# Side chains at the interface of a minibinder and a Streptomyces NUDIX protein

The target was a NUDIX domain-containing protein from Streptomyces.

Target sequence: MRAPGHPLTAALLLRDTAGRVLLLHPRDRTYWQLPGGLVEANESPRAAARREAREETGLDIEPGPLHVVEWVPARTAGRRGRLAFVFTAPTLTAGQIAGIRLQPEEIDAYQLVPPSRAHVLLHPRIAARLRRGPYYREAPFPERTHS

Starting binder: MSLFEELKELFNESGSDSYEFDGVKATKKSDYVEFKTPNFILRISEDGSEVELEEKTPEGFRIVAKYKR

Modelled complex:
Amino acid sequence: MRAPGHPLTAALLLRDTAGRVLLLHPRDRTYWQLPGGLVEANESPRAAARREAREETGLDIEPGPLHVVEWVPARTAGRRGRLAFVFTAPTLTAGQIAGIRLQPEEIDAYQLVPPSRAHVLLHPRIAARLRRGPYYREAPFPERTHS
Amino acid sequence: MSLFEELKELFNESGSDSYEFDGVKATKKSDYVEFKTPNFILRISEDGSEVELEEKTPEGFRIVAKYKR
Repeated sequence: MRAPGHPLTAALLLRDTAGRVLLLHPRDRTYWQLPGGLVEANESPRAAARREAREETGLDIEPGPLHVVEWVPARTAGRRGRLAFVFTAPTLTAGQIAGIRLQPEEIDAYQLVPPSRAHVLLHPRIAARLRRGPYYREAPFPERTHS
Repeated sequence: MSLFEELKELFNESGSDSYEFDGVKATKKSDYVEFKTPNFILRISEDGSEVELEEKTPEGFRIVAKYKR
């Protein structure tokens, strides 16, 4: 099965007034995620982040400045690396948080957590994206030294 | 493998300064790599210290992010 559209992902870094990060728990998965997903054909990464957040949480959030773009290398021959974008967003209001409506077929929970806790709950590759100072980075996997 | 190292391998295999995947055209320039689609252009310097993102507007592409380490 081949994925349609671009091999790009986009996510939003959503925070409340206390600086806690909004995480979503995908159904039947171990790790939590930021709101986000694949960039579809004919949309920008910024537009994809907005669309995915609305689909997953019901919130229509205009993305702010770029937080990070990450190159995720492929290791297997014949596969290509991917780009992952994370955008900031305006601080969520209490009303917005109260209005979150998860997409129940895909997301079974959400949580607002301090950044230190987010680093524990997220997949390690995703967690690294929260801390980056440089806007560009390569994924933390050492797989690239094996090629 | 870094972005530049992976692109170098792909370009060597193809004999070209560019390749495409899923509507994204990646092109190696002298000191940066460019990812271009109908909706955005992303440029990353060879050492990863500079990043530039352009997005499509009705007037054409406009720089919406430019960063230096």

Every structure and every effect on binding described here was predicted by computation rather than measured.

## Leu3Phe and Phe35Gln

Let's begin with the starting binder as our reference. Its Leu3 lay against target Trp71 and Tyr136 and made a backbone hydrogen bond to Glu138, while its Phe35 touched target Leu83. With both replaced, predicted affinity declined. The mutant had no reliable placement, so its contacts could not tell us which replacement mattered.

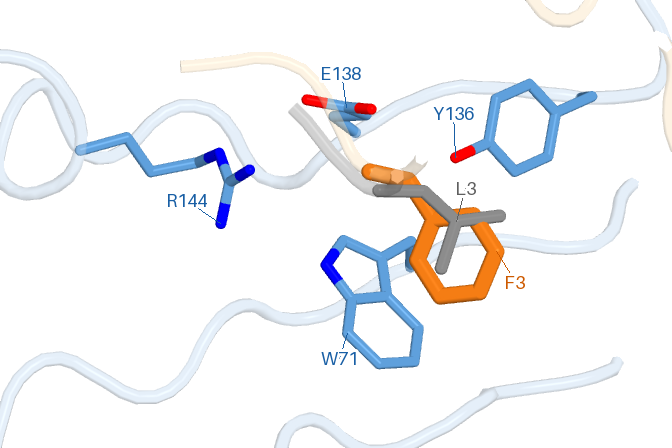
Leu3Phe overlaid on the reference pose near target Trp71, Tyr136 and Glu138, with the old side chain gray, the new one orange and target residues blue. The close-ups each come from a single predicted structure, whose polar contacts are dashed; only those that persist from model to model count as bonds in the text.

## Glu6Asp and Phe35His

Binder Glu6, in the helix, rested on target Trp71 and hydrogen-bonded to the Gly81 backbone. Phe35 still faced target Leu83. This pair was predicted to be detrimental to binding, and the complex could not be modelled with confidence. Both mutants so far had made position 35 more polar, which might suit a leucine neighbor poorly, but neither isolated that change.

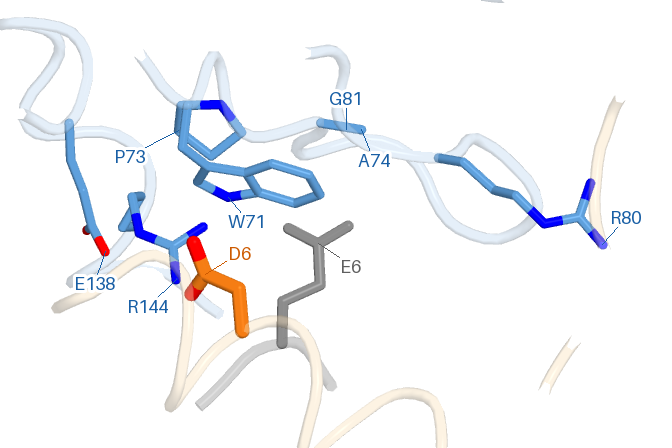
Glu6Asp overlaid on the reference pose near target Trp71, Arg80 and Gly81.

## Ile44Pro and Tyr67Ser

Now to the binder's strands, where Ile44 met target Tyr136, and Tyr67 met target Leu66 and Tyr135, with a hydrogen bond to the Leu66 backbone. In the prediction, these replacements seemed to hurt binding. No dependable pose emerged. Proline can disrupt a strand and serine offers little packing surface, so either could have been responsible.

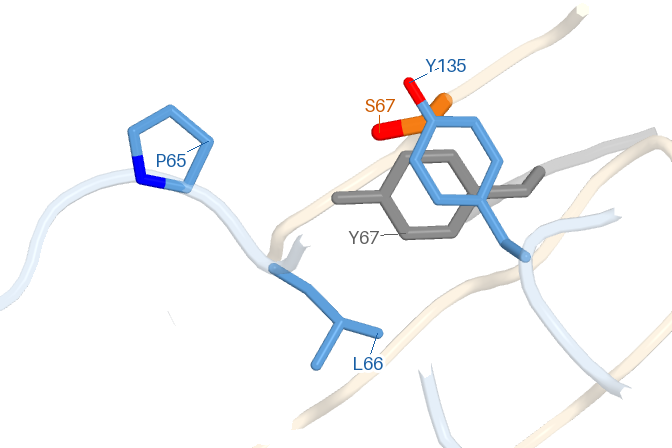
Tyr67Ser beside target Pro65, Leu66 and Tyr135.

## Tyr67Leu

Here the same binder tyrosine, lying on target Leu66 and Tyr135, was replaced alone. Predicted affinity showed no real departure from the reference, which stayed unchanged. Leucine kept only the Tyr135 contact, suggesting that the hydrogen bond was dispensable in this setting.

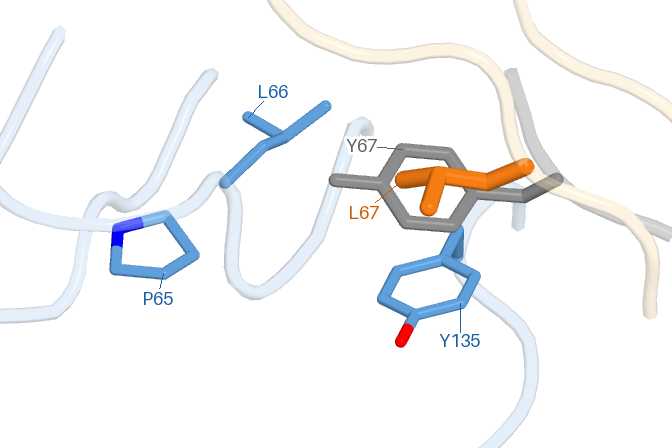
Tyr67Leu beside target Pro65, Leu66 and Tyr135.

## Phe40Arg, Glu55Asp and Tyr67Leu

That leucine came with two companions this time. Binder Phe40 had covered target Leu8 and Pro45, and binder Glu55 had formed a salt bridge with target Arg46. The model judged the combination likely to be detrimental and left its position uncertain. Since Tyr67Leu alone was neutral, suspicion fell on putting a charge against a nonpolar patch, or on shortening the acid.

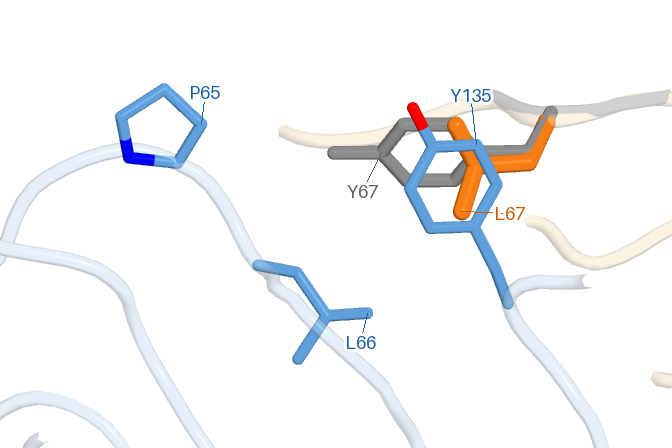
Tyr67Leu overlaid on the reference pose near target Pro65, Leu66 and Tyr135.

## Phe21Trp

Phe21, on the binder's first strand, had no lasting contact with the target. Tryptophan here seemed to help predicted binding, and this mutant became the reference. Trp21 reached target Gly5 and His6 and hydrogen-bonded to the His6 backbone. The larger ring, with its NH donor, plausibly bridged a gap that phenylalanine could not.

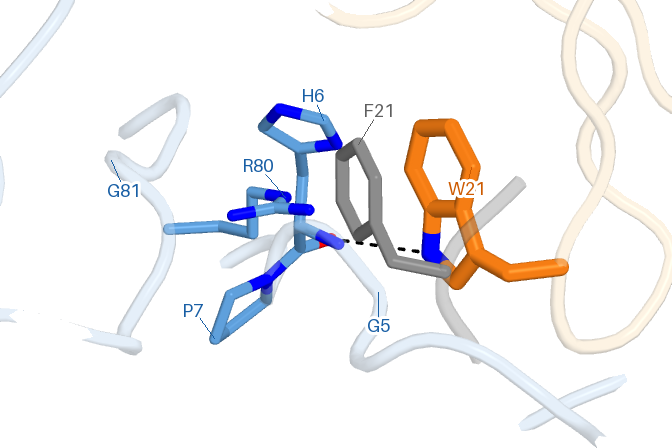
Phe21Trp near target Gly5, His6 and Pro7.

## Ser14Ala and Pro38Lys

Neither Ser14 in the binder's helix nor Pro38 in a loop touched the target consistently. Predicted affinity improved over the reference, and both replacements were kept. The new residues also stayed off the interface, while binder Glu6 traded its hydrogen bond to target His6 for packing and left Arg80. Alanine favors helices, but the contacts did not explain the gain.

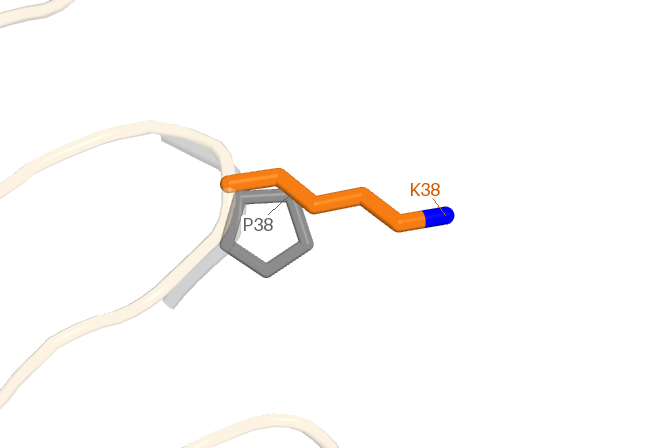
Pro38Lys, with no target residue near enough to be shown.

## Tyr67Leu on the updated reference

By now, binder Tyr67 sat against target Pro134 and Tyr135. This time leucine was predicted to be detrimental, and it was set aside. It touched target Leu66 and Tyr135 but not Pro134, while binder Tyr19 picked up target Arg80. Notice that this same replacement had been neutral earlier, so its effect apparently depended on its surroundings.

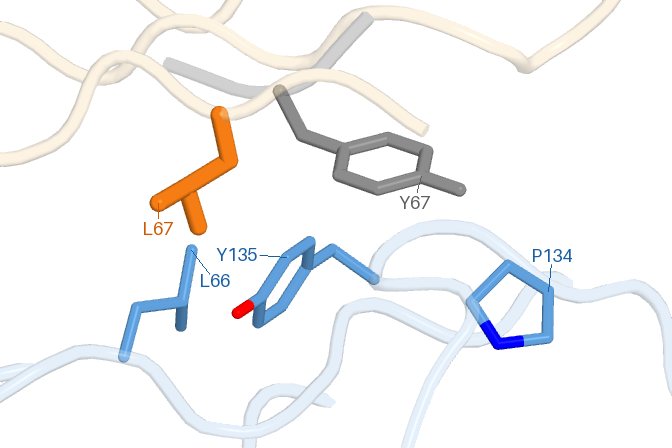
Tyr67Leu beside target Leu66, Pro134 and Tyr135.

## Tyr19Ile and Trp21Thr

Binder Tyr19 packed against and hydrogen-bonded to target His6, and its neighbor Trp21 covered target Gly5 and His6. Replacing both seemed to hurt predicted binding severely. The mutant found no convincing pose, perhaps because two smaller side chains could no longer reach this target loop.

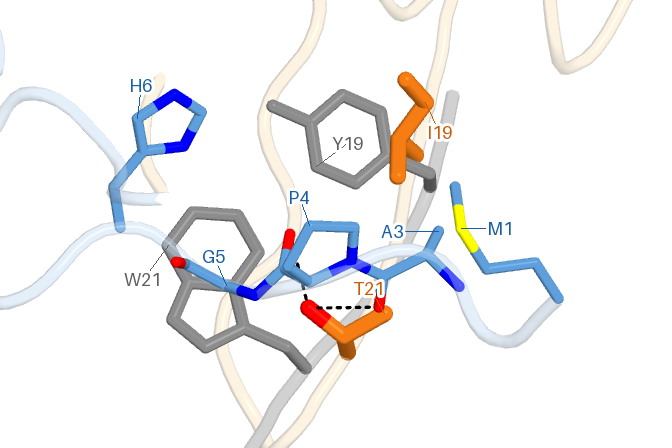
Tyr19Ile and Trp21Thr near target Pro4, Gly5 and His6.

## Phe4Met and Ala65Glu

Binder Phe4 had no stable target partner, and Ala65, on the last strand, touched target Leu66. Computed affinity improved, giving us a new reference. Met4 remained out of contact, but Glu65 formed a salt bridge with target Arg46. That charge pairing was the likeliest explanation, although it was not tested alone and other contacts also moved.

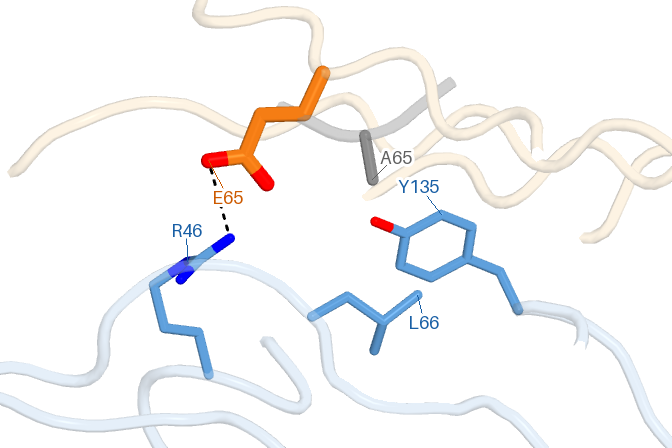
Ala65Glu near target Arg46, Leu66 and Tyr135.

## Gly48Leu and Leu53Tyr

Gly48, in a binder loop, only grazed target Tyr136, and binder Leu53 rested on target Phe87. The bulkier pair was predicted to be detrimental. Yet Leu48 now packed against Tyr136, and Tyr53 spread across target Pro45, Leu66, Phe85 and Phe87. Binder Asn39, Phe40 and Val51 each lost an interaction, so the added bulk may have disturbed the fit nearby.

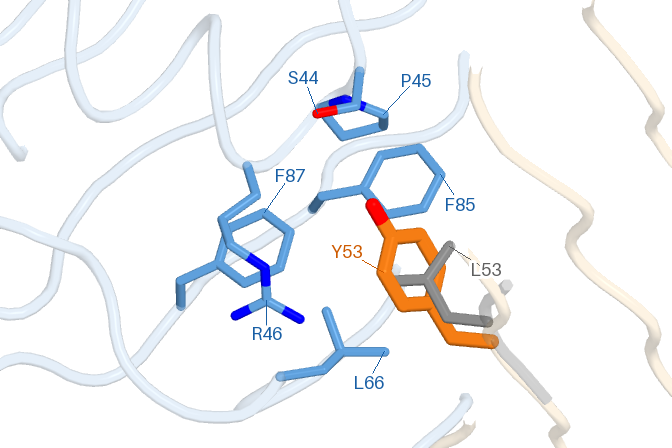
Leu53Tyr among target Pro45, Leu66, Phe85 and Phe87.

## Asn39His and Glu65Gln

Binder Asn39 lay along target Asn42, Glu43 and Ser44, hydrogen-bonding to the backbone of the first two. Binder Glu65 paired with target Arg46. These replacements seemed to weaken modelled binding. His39 lost the bond to Glu43, and Gln65 offered Arg46 only a neutral hydrogen bond. Losing the charge was a plausible cause, though not a separable one.

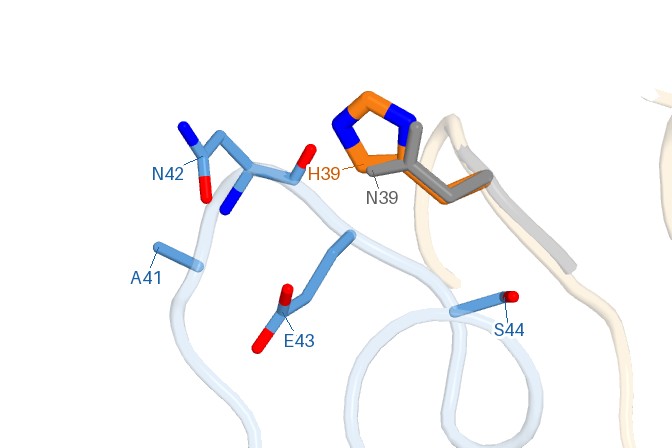
Asn39His beside target Asn42, Glu43 and Ser44.

## Val51Glu

Val51, on the binder's fifth strand, nestled among target Val69, Tyr135 and Tyr136. With glutamate there, predicted affinity fell far below the reference. No trustworthy complex formed in the model. Burying a carboxylate costs its hydration, and this largely nonpolar patch presumably offered nothing in return.

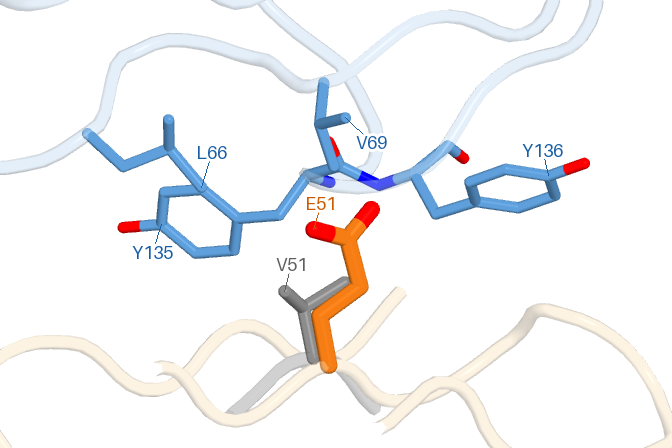
Val51Glu overlaid on the reference pose near target Val69, Tyr135 and Tyr136.

## Met1Gln, Glu6Tyr and Glu65Ala

The backbone of binder Met1 hydrogen-bonded to target Trp71. Binder Glu6 touched target His6 and Trp71, bonded to the Gly81 backbone and paired with Arg80, while binder Glu65 paired with target Arg46. The trio was computed to be detrimental. Gln1 kept its bond, and Tyr6 hydrogen-bonded to His6 and Arg80, but Ala65 merely brushed target Leu66. The salt bridges to the arginines were gone, which probably contributed.

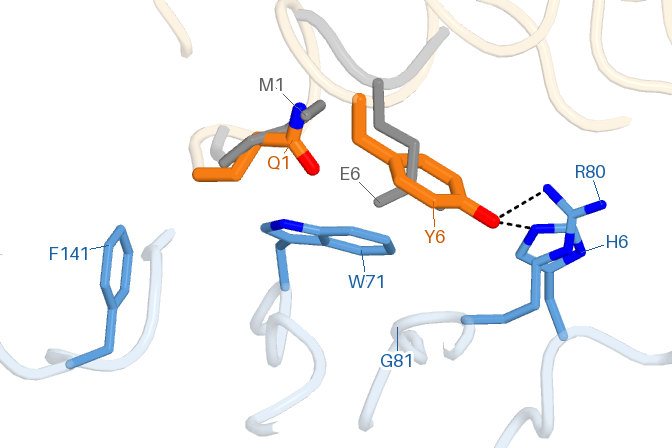
Glu6Tyr and Met1Gln near target His6, Trp71 and Arg80.

## Leu3Lys, Asn39Ala and Tyr67Leu

We have met all three binder positions. Leu3 engaged target Trp71, Tyr136 and Glu138, Asn39 bonded to the target backbone at Asn42 and Glu43, and Tyr67 lay on target Pro65, Leu66 and Tyr135, bonding to Leu66. Together the replacements seemed to help predicted binding, and all were carried forward.

Lys3 made only glancing contact, while Ala39 and Leu67 kept some packing without their predecessors' hydrogen bonds. The binder, however, shifted, and the backbone at its Glu5 and Glu6 now bonded to target Glu138. The new seating may have outweighed the local losses, though no single replacement could claim the credit.

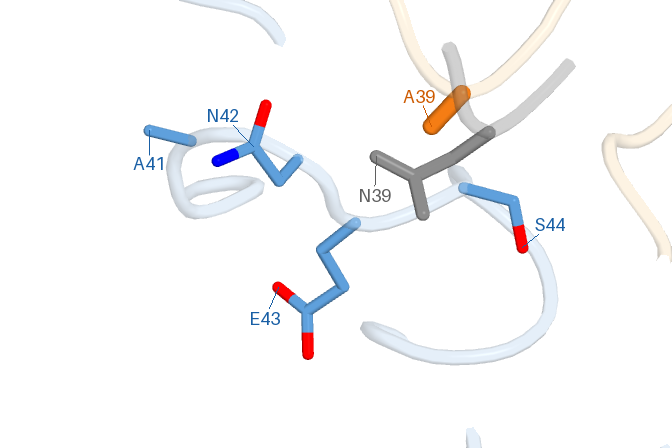
Asn39Ala beside target Asn42, Glu43 and Ser44.

## Leu53Gln and Glu55Asp

Binder Leu53 still touched target Phe87, and binder Glu55 lay against target Ser44 and Arg46, forming a salt bridge with the arginine. Predicted affinity declined steeply. Gln53 lost Phe87, and Asp55 lost Arg46 and hardly reached Ser44. Binder Gly48 gained backbone hydrogen bonds to target Tyr135 and Tyr136, but these apparently could not make up for the lost packing and charge pairing.

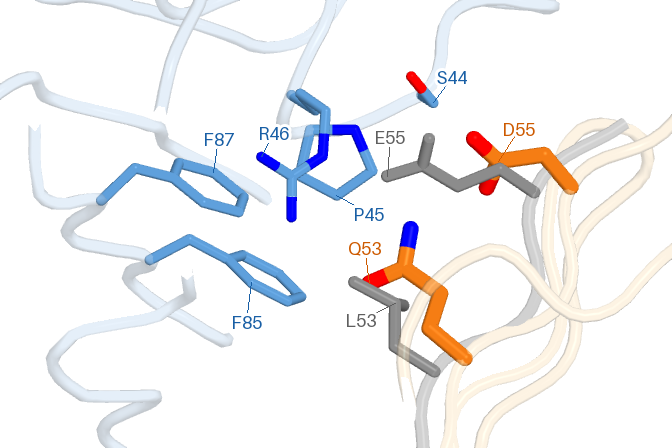
Leu53Gln and Glu55Asp near target Ser44, Arg46 and Phe87.

## Tyr19Val and Asp22Ala

In the shifted pose, binder Tyr19 leaned on target Arg80, and Asp22, in a binder loop, skimmed target Gly5. This pair was predicted to be beneficial and became the reference. Val19 retained Arg80, and Ala22 settled against target Pro7. A methyl group may have suited that proline better than a carboxylate, though the valine could also have contributed.

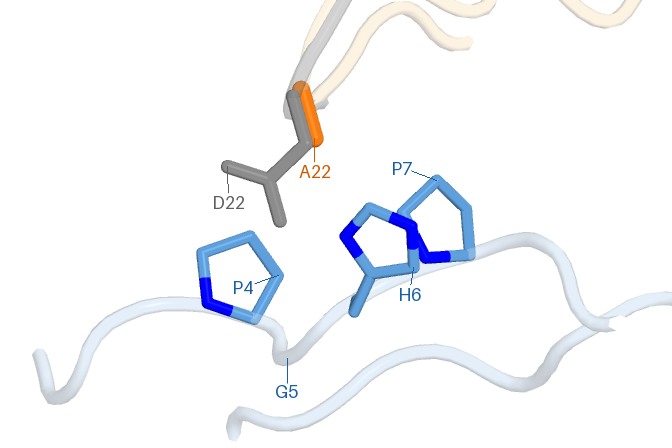
Asp22Ala near target Gly5, His6 and Pro7.

## Leu10Val, Ala22Met and Glu55Leu

Leu10, in the binder's helix, covered target Trp71 and Arg80. Binder Ala22 touched target Pro7, and binder Glu55 held its salt bridge to target Arg46. The combination seemed to hurt predicted binding greatly. Met22 added target Gly5, but Val10 scarcely reached its partners, and Leu55 touched Arg46 without a complementary charge. Either loss could have explained the decline.

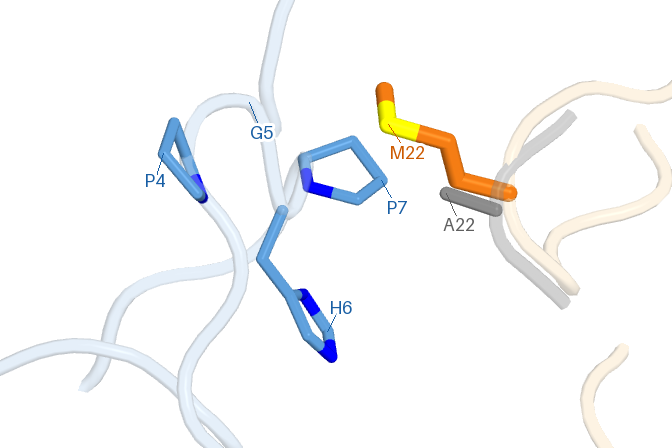
Ala22Met near target Gly5, His6 and Pro7.

## What this target wants from a binder

The best design was the mutant that introduced Tyr19Val and Asp22Ala. It also carried Leu3Lys, Phe4Met, Ser14Ala, Phe21Trp, Pro38Lys, Asn39Ala, Ala65Glu and Tyr67Leu. It was predicted to bind far better than the starting binder, with a confidently modelled interface.

Final binder: MSKMEELKELFNEAGSDSVEWAGVKATKKSDYVEFKTKAFILRISEDGSEVELEEKTPEGFRIVEKLKR

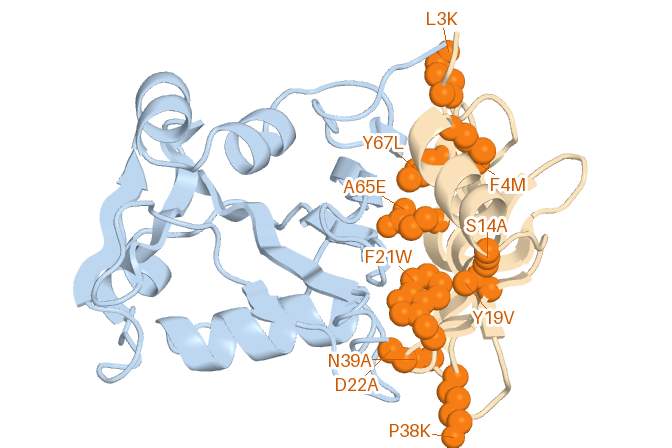
The final complex, with the target pale blue, the binder pale orange and side chains that differ from the start as orange spheres.

So what did the predictions favor? At the center, they favored nonpolar side chains. Binder Phe35, Phe40, Leu42, Ile44, Val51 and Leu53 covered a target surface including Leu8, Pro45, Val69, Leu83, Phe85, Phe87 and Tyr136. Tryptophan at binder position 21, the only replacement shown to help on its own, ended against target Pro7, Trp71 and Arg80, with binder Leu10 sharing the latter two.

Around that center, they favored glutamates facing arginines. Binder Glu55 and Glu65 paired with target Arg46, and binder Glu6 and Glu13 with target Arg144, while the start of the helix offered its backbone to target Glu138. Small side chains sufficed at binder positions 19, 22 and 39, and the merit of leucine at 67 depended on context.

The clearest thing to avoid was a charge at binder position 51. Mutants with more polar residues at 35, 40 or 53, or with a shortened or neutralized acid at 55 or 65, were also predicted to bind less well, although those replacements always came with others.